# Designing a minibinder for a helical surface of a lytic transglycosylase

A binder for this site on a bacterial soluble lytic murein transglycosylase faced a problem of mixed chemistry. The target's helices presented aromatic and aliphatic side chains, including Y101, L137 and W152, among charged ones such as R104, D136 and R153. Covering the former can displace water favorably, but burying the latter without a partner is costly.

Target sequence: MAELEGVIKSQRSSMNIESLRQYNIVRISAIISQYNRTMPGPMKYDIAREIYDASLLHTSLDVHLVCAIITYETNGTWNPELISSEGAMGLMQVMPITGMYIARSMHLNWVTPDEILLNPIHNIRIGARYLAALIDLYGVDGALAARRVGEWRASLWIKGGHRSGTLPEDVQKYMNDILKQYEALKQFKG

Starting binder: MKKKKKELRKKKLEKLEERFEKFQEENGIDFDYEFFFNEEEVAGMNEEELEQLIEAIVEIILKLFQ

A model of the two together, with the target as the first chain:
């Protein structure tokens, strides 16, 4: 009797978790659809699932922040094969050097930048791990700064009490634009 | 003046290299630390800034490699 009751409670908890998971994946898929109308449905679902799973793995990540960064970095296209003029790659616009040492830290087998960073699933795994590490060390604002100016300058800005005079105006605009997108996405109804 | 500036720059780079090599050995972590800083930036740093740079790089590497 007690063992059966334990199984029933565990099953109910599992169903609640799965419903929440599916709700979140569907909601992220709807966000992607706002920006990339030609992305195949299976790919959109896989990307949405990976973003959600990253937020479970890295408790400091919010899925809306990840989506805001992707939206901003891809100029609203969500093109998984985007390469910037400076060589930043994929959905999270990861530099090859950054991708290589993040992949090494997570024991991901590094083949070539193209094979790893233009694969949207690997790109999100790598980019989310880096973003989470930055947030854990510097908070959200510091993490955004670090993405543009590197860890050292972001660290100095934080230690100086977030004085606006220590970051260039274009970096401040980058941060503000992403945070504005982040708040907008939190209000999005899928 | 130019000679003294060049000598100071060399000493700053040697300090960074020694600190990162020691860090790598002590933690069993192999990373390419030269990709985390620009030599011209280092040349312009005082000792306090050099320590802050080292700390920032070490912190992110430890966080990633845990």
């Amino acid at each position: 009797m007690a063992e059966l009751e334990g199984v029933i409670k565990s099953q109910r908890s599992s169903m609640n978790i799965e419903s929440l998971r599916q709700y979140n994946i569907v909601r992220i898929s709807a966000i992607i659809s706002q920006y990339n109308r030609t992305m195949p449905g299976p790919m959109k679902y896989d990307i949405a699932r990976e973003i959600y799973d990253a937020s479970l793995l890295h408790t400091s990540l919010d899925v809306h922040l990840v989506c805001a960064i992707i939206t901003y970095e891809t100029n609203g296209t969500w093109n998984p094969e985007l390469i910037s003029s400076e060589g930043a790659m994929g959905l999270m616009q990861v530099m090859p050097i950054t991708g290589m040492y993040i992949a090494r830290s997570m024991h991901l087998n590094w083949v070539t930048p193209d094979e790893i960073l233009l694969n949207p699933i690997h790109n999100i795994r790598i980019g989310a791990r880096y973003l989470a590490a930055l947030i854990d060390l510097y908070g959200v604002d510091g993490a955004l700064a670090a993405r543009r100016v590197g860890e050292w300058r972001a660290s100095l800005w934080i230690k100086g009490g977030h004085r606006s005079g220590t970051l260039p105006e274009d970096v401040q605009k980058y941060m503000n634009d992403i945070l504005k997108q982040y708040e907008a996405l939190k209000q999005f109804k899928g | 003046m130019k000679k003294k500036k060049k000598e100071l720059r060399k000493k700053k780079l040697e300090k960074l290299e020694e600190r990162f090599e020691k860090f790598q050995e002590e933690n069993g972590i192999d990373f390419d630390y030269e990709f985390f800083f620009n030599e011209e930036e280092v040349a312009g740093m005082n000792e306090e800034e050099l320590e802050q740079l080292i700390e920032a790089i070490v912190e992110i590497i430890l966080k990633l490699f845990q």

The structures and binding effects described here, however plausible, were computed rather than measured. Residues numbered up to 66 belong to the binder, and all higher numbers cited belong to the target. Each candidate was made from, and compared with, the best design so far, called the parent.

## Helix 3 and the surface around A133

The first candidate, E41M + E59I + K63I + F65Q, was predicted to be strongly deleterious. No reliable bound structure emerged. In the parent, E41 and K63 had formed salt bridges with the target's R153 and D136, while E59 lay against L137 and F65 against R104 and S105. Removing both ion pairs may have outweighed any added hydrophobicity.

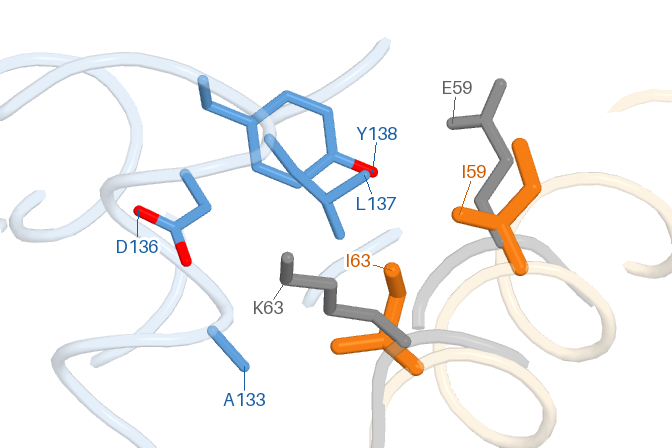
K63I and E59I near A133, D136 and L137, with old side chains gray, new ones orange and target residues blue. Throughout, dashed lines are the polar contacts of just the one model drawn; the description keeps to bonds found in a majority of the models.

E41Y + L64I underperformed badly in silico. Its placement on the target was uncertain. Tyrosine lacked the charge to pair with R153, and isoleucine, branched close to the backbone, may have fitted poorly where L64 had nestled among Y101, I102 and A133.

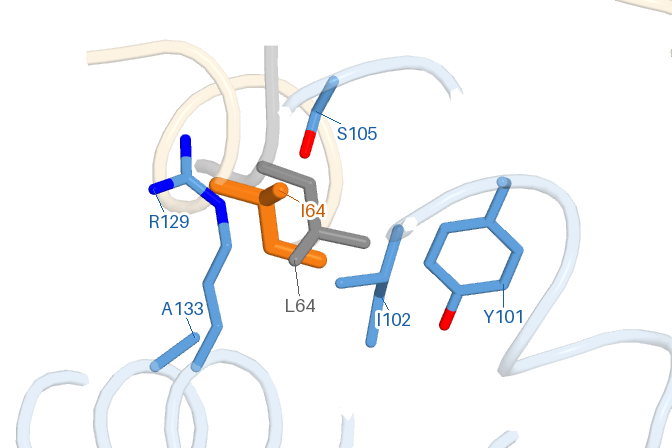
L64I beside the target's Y101, I102, R129 and A133.

E49D + E55V + A56V + E59Q was predicted to be neutral, and the parent was kept. D49 settled against the target's W152, V56 added contact with E151, and Q59 still met L137. The salt bridge from E55 to K159 disappeared, so it was apparently dispensable or offset by the new packing.

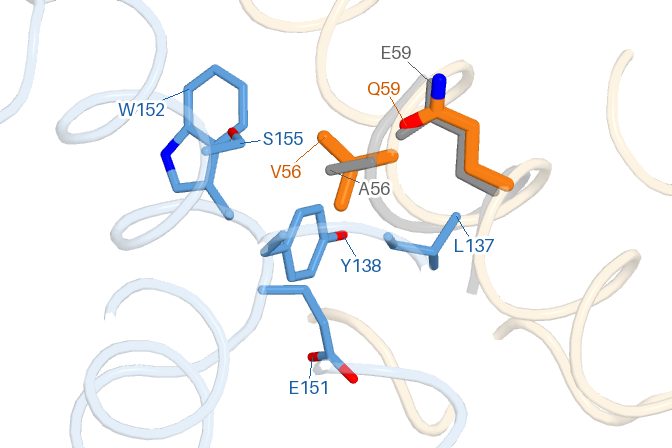
A56V and E59Q near the target's L137, E151 and W152.

F35L + E49A + I60V + L64M was far inferior by the score. The model could not place it confidently. The changes shrank F35, which had covered the target's I97, shortened I60, which had touched A133, L137 and E151, and made position 64 more flexible. Together they may have loosened the nonpolar fit.

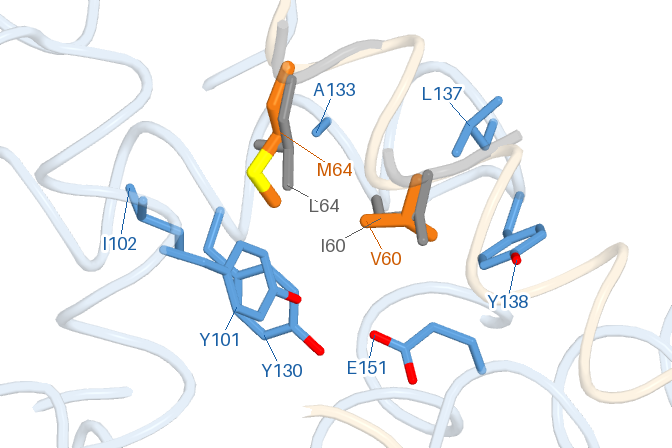
L64M and I60V among the target's Y101, I102, A133 and L137.

K63H + L64F was predicted to weaken binding. Its pose was unresolved. Histidine, shorter than lysine and mostly uncharged, was a poor substitute for pairing with the target's D136, and a rigid ring at 64 may have crowded A133.

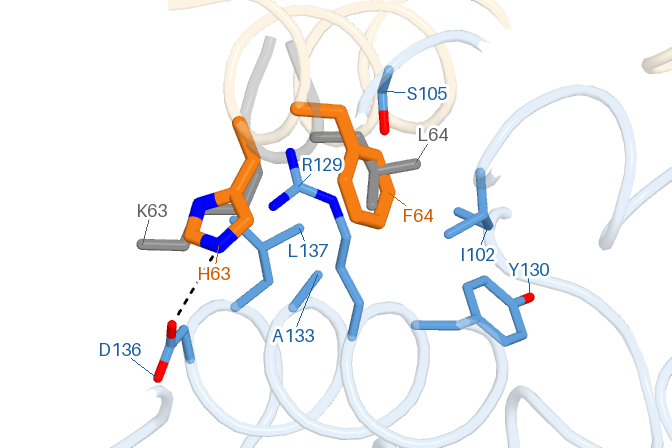
L64F and K63H near the target's I102, A133 and D136.

The candidate F36W + E49D + L53Q + F65M was predicted to be very harmful. It yielded no dependable complex. E49D had already appeared in a neutral candidate, so suspicion fell on the others: a larger ring against the target's Y101, a polar amide where L53 had covered W152, and no ring beside R104.

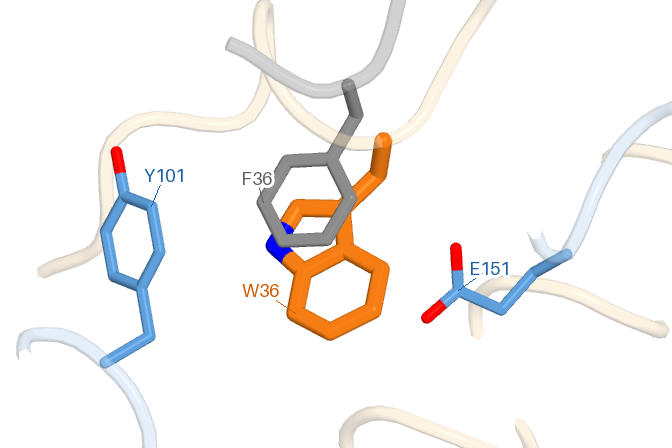
F36W beside the target's Y101 and E151.

E49Q + E55D + I60V + F65I underperformed in silico. With no trustworthy pose, the cause remained open. The bridge from position 55 to the target's K159 had been lost before without net cost, which pointed tentatively to the smaller side chains at 60 and 65.

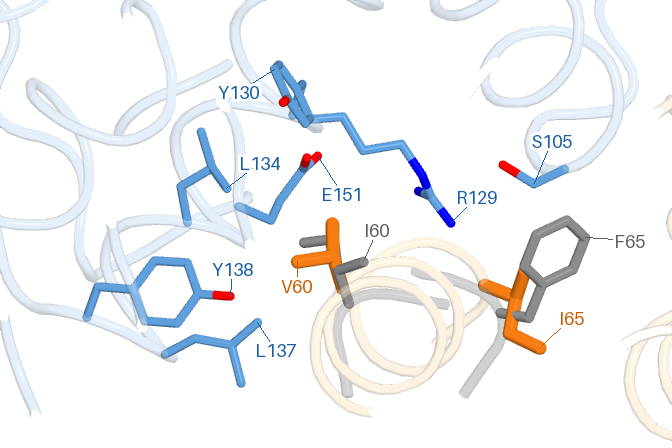
I60V and F65I near the target's S105, L137 and E151.

## The faces around Y101 and W152

D32L + F35A + E47D + I61V was predicted to be beneficial and became the parent. In the binder's loop, D32 had made no lasting contact, whereas L32 lay against the target's I97 and Y101. A35 kept contact with I97, added Y101 and formed a backbone hydrogen bond with T98. V61 also reached Y101, and D30 moved its backbone hydrogen bond from R104 to Y101, while D47 stayed clear of the target. A smaller residue at 35 and a nonpolar one at 32 plausibly let the loop sit closer, although neither was tested alone.

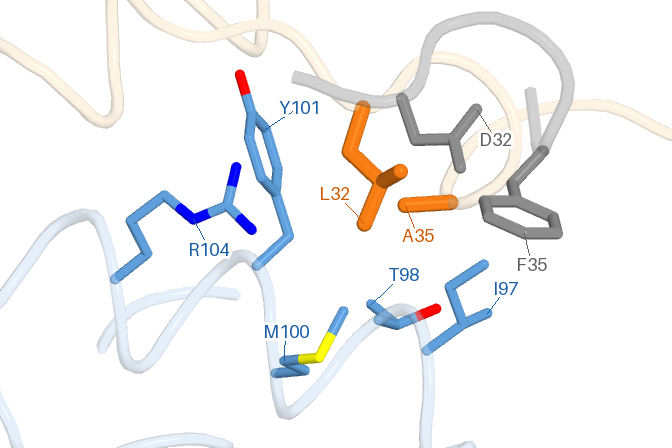
D32L and F35A beside the target's I97, T98 and Y101.

E34A + A56M + V58I + F65W was superior by the score and was carried forward in turn. M56 kept alanine's contacts with the target's E151 and W152 and extended to S155, as a long, flexible side chain could. W65 lay against R104 and S105, though the phenylalanine's packing with Y101 was not seen here. L32 shifted from I97 toward M100 and R104. Since A34 and I58 made no persistent contact, the larger side chains at 56 and 65 were the likelier contributors.

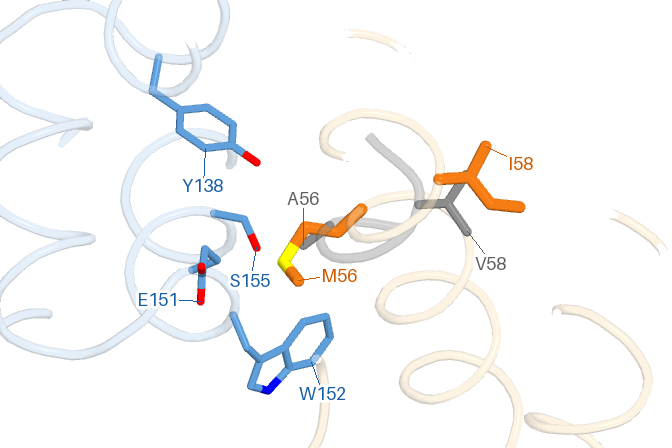
A56M and V58I near the target's E151, W152 and S155.

## Helix 3 and its flanking loop

I60L + L64D was predicted to weaken binding sharply. No convincing pose was found. Aspartate brought a charge to the position that had met the target's Y101, I102 and A133, probably at a high desolvation cost. Leucine also altered the shape presented to L137 and E151.

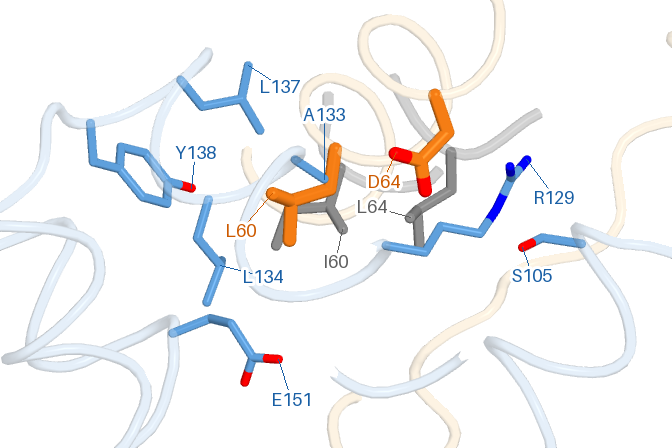
L64D and I60L, laid onto the parent's pose, near the target's R129, A133 and L137.

M56K + E59V + L64E + W65Q likewise fell far below the parent in silico. Its binding mode was uncertain. Charged or polar groups replaced the methionine against the target's W152, the leucine against I102 and the tryptophan against R104, presumably stripping away much of the nonpolar contact.

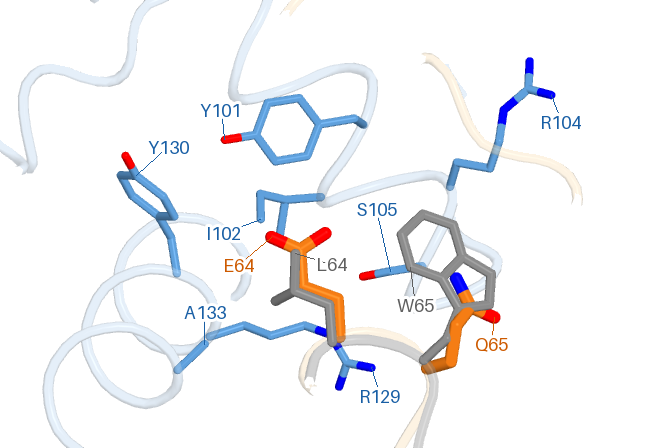
L64E and W65Q, laid onto the parent's pose, near the target's Y101, I102, R104 and S105.

F31L + A35S + F36L + E49F was predicted to be highly deleterious. It could not be docked with confidence. A35 and F36 had both rested on the target's Y101, so a hydroxyl at one and a lost ring at the other may have unsettled the loop. Whether F49 suited W152 could not be judged.

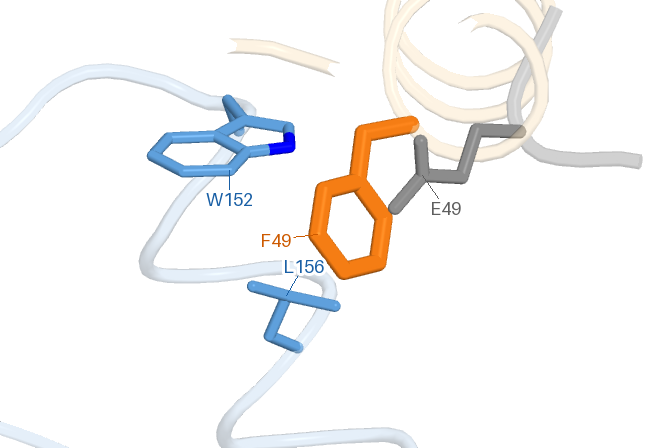
E49F beside the target's W152 and L156.

D30E + Q52F was inferior by the score. E30 preserved the salt bridge to the target's R104 and added a backbone hydrogen bond with Y101. F52 left W152, where glutamine had rested, for S155, L156 and K159, and the loop's contacts rearranged. These exchanges did not clearly explain the decline.

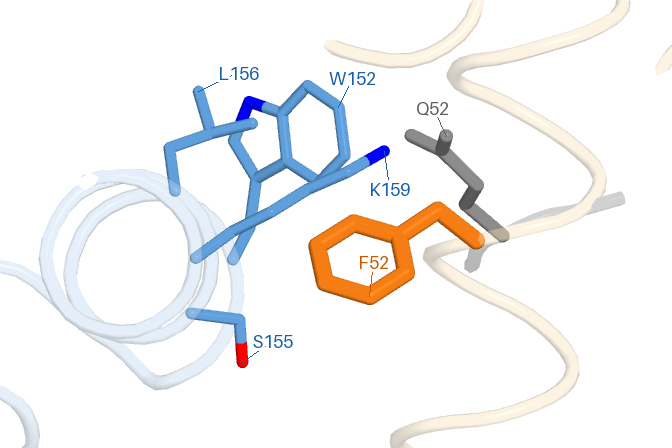
Q52F among the target's W152, S155, L156 and K159.

D30E + E49M + M56T + L64Y was predicted to be markedly harmful. No credible complex resulted. Threonine probably lacked methionine's reach toward the target's S155, and tyrosine may have been too bulky beside I102 and A133. Like the earlier replacements of L64, it departed from leucine's shape and came with other changes.

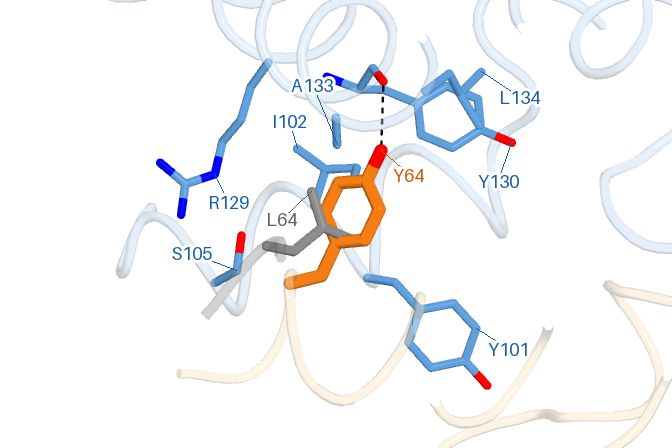
L64Y among the target's Y101, I102, R129 and A133.

E49V + Q52Y underperformed severely in silico. Its pose was also in doubt. Both original side chains had lain against the target's W152. After the result with F52, this suggested that a ring at 52 suited the site poorly, although valine could also have been responsible.

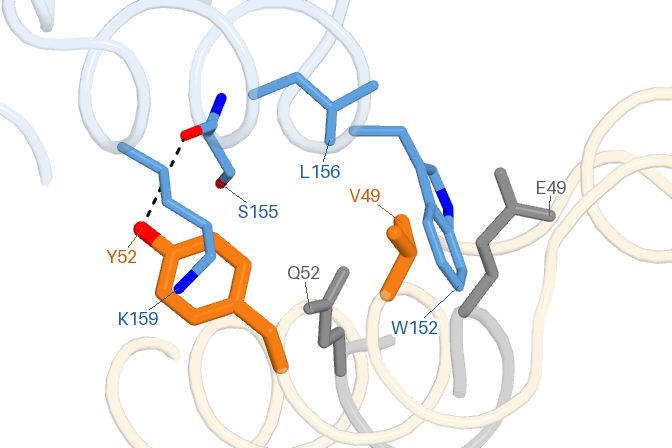
Q52Y and E49V near the target's W152, S155 and L156.

## The contacts with Y101 and R104

D30P + F31V was predicted to strengthen binding and became the parent. P30 gave up aspartate's salt bridge with the target's R104, but packed against that residue and made a backbone hydrogen bond with Y101. Position 31 remained marginal, now grazing Y101 instead of R104. L32 returned to I97, A35 hydrogen-bonded with T98, and F36 reached Y130. Similar loop contacts had appeared in the inferior D30E + Q52F, so they were not a sufficient explanation. Proline may have helped by restricting the backbone.

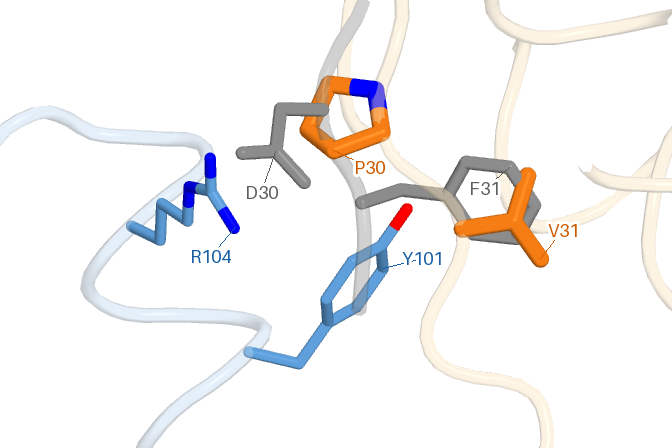
D30P and F31V beside the target's Y101 and R104.

L32D + V42I + M45L + W65H was predicted to be harmless but brought no gain, so the parent stood. D32 kept the target's Y101 but lost I97, and H65 lost tryptophan's hydrogen bond to Y101 and its contact with R104. L45 covered W152 as methionine had, F37 newly joined it, and I42 stayed off the interface. Either the added packing compensated, or L32 and W65 mattered less than their contacts implied.

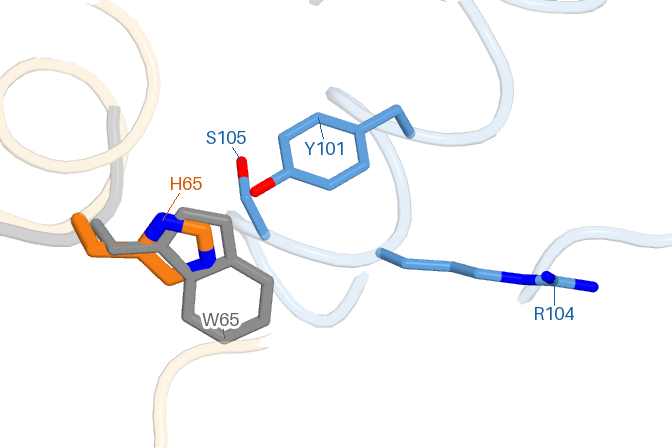
W65H beside the target's Y101, R104 and S105.

## The interface as a whole

The best design was the parent established by D30P + F31V. It also carried D32L + F35A + E47D + I61V and E34A + A56M + V58I + F65W. It was far superior to the start by the score, and its interface was modelled with confidence.

Final binder: MKKKKKELRKKKLEKLEERFEKFQEENGIPVLYAAFFNEEEVAGMNDEELEQLIEMIIEIVLKLWQ

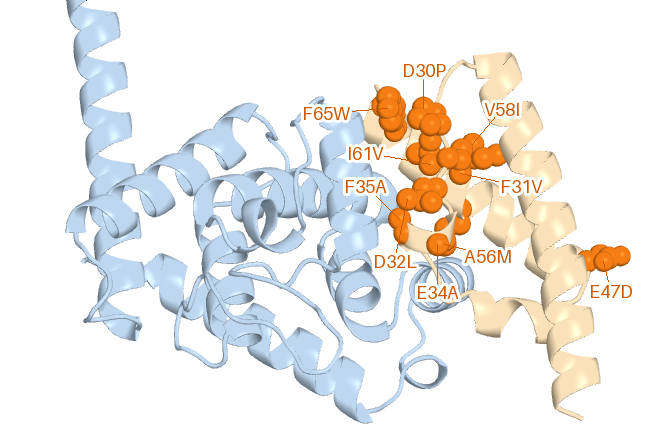
The final complex, with the target pale blue, the binder pale orange and side chains that differ from the start as orange spheres.

The predictions favored close, largely nonpolar coverage of the target's Y101 and W152. Around Y101, they favored a loop with proline at 30, a small residue at 35 and phenylalanine at 36, joined by V61 and a ring at 65. Leucine at 32 fitted but appeared replaceable. Around W152, they favored methionine or leucine at 45, leucine at 53 and the long M56, with polar residues at 49 and 52. Between these patches, I60 met L137 and L64 lay among Y101, I102, Y130 and A133, while E41 and K63 supplied countercharges for R153 and D136.

The changes to avoid were replacements of I60 or L64, even conservative ones, loss of the charges at 41 or 63, and aromatic rings at 52. Every candidate carrying one of these underperformed in silico, but none carried it alone, so these cautions remained inferences from combined changes.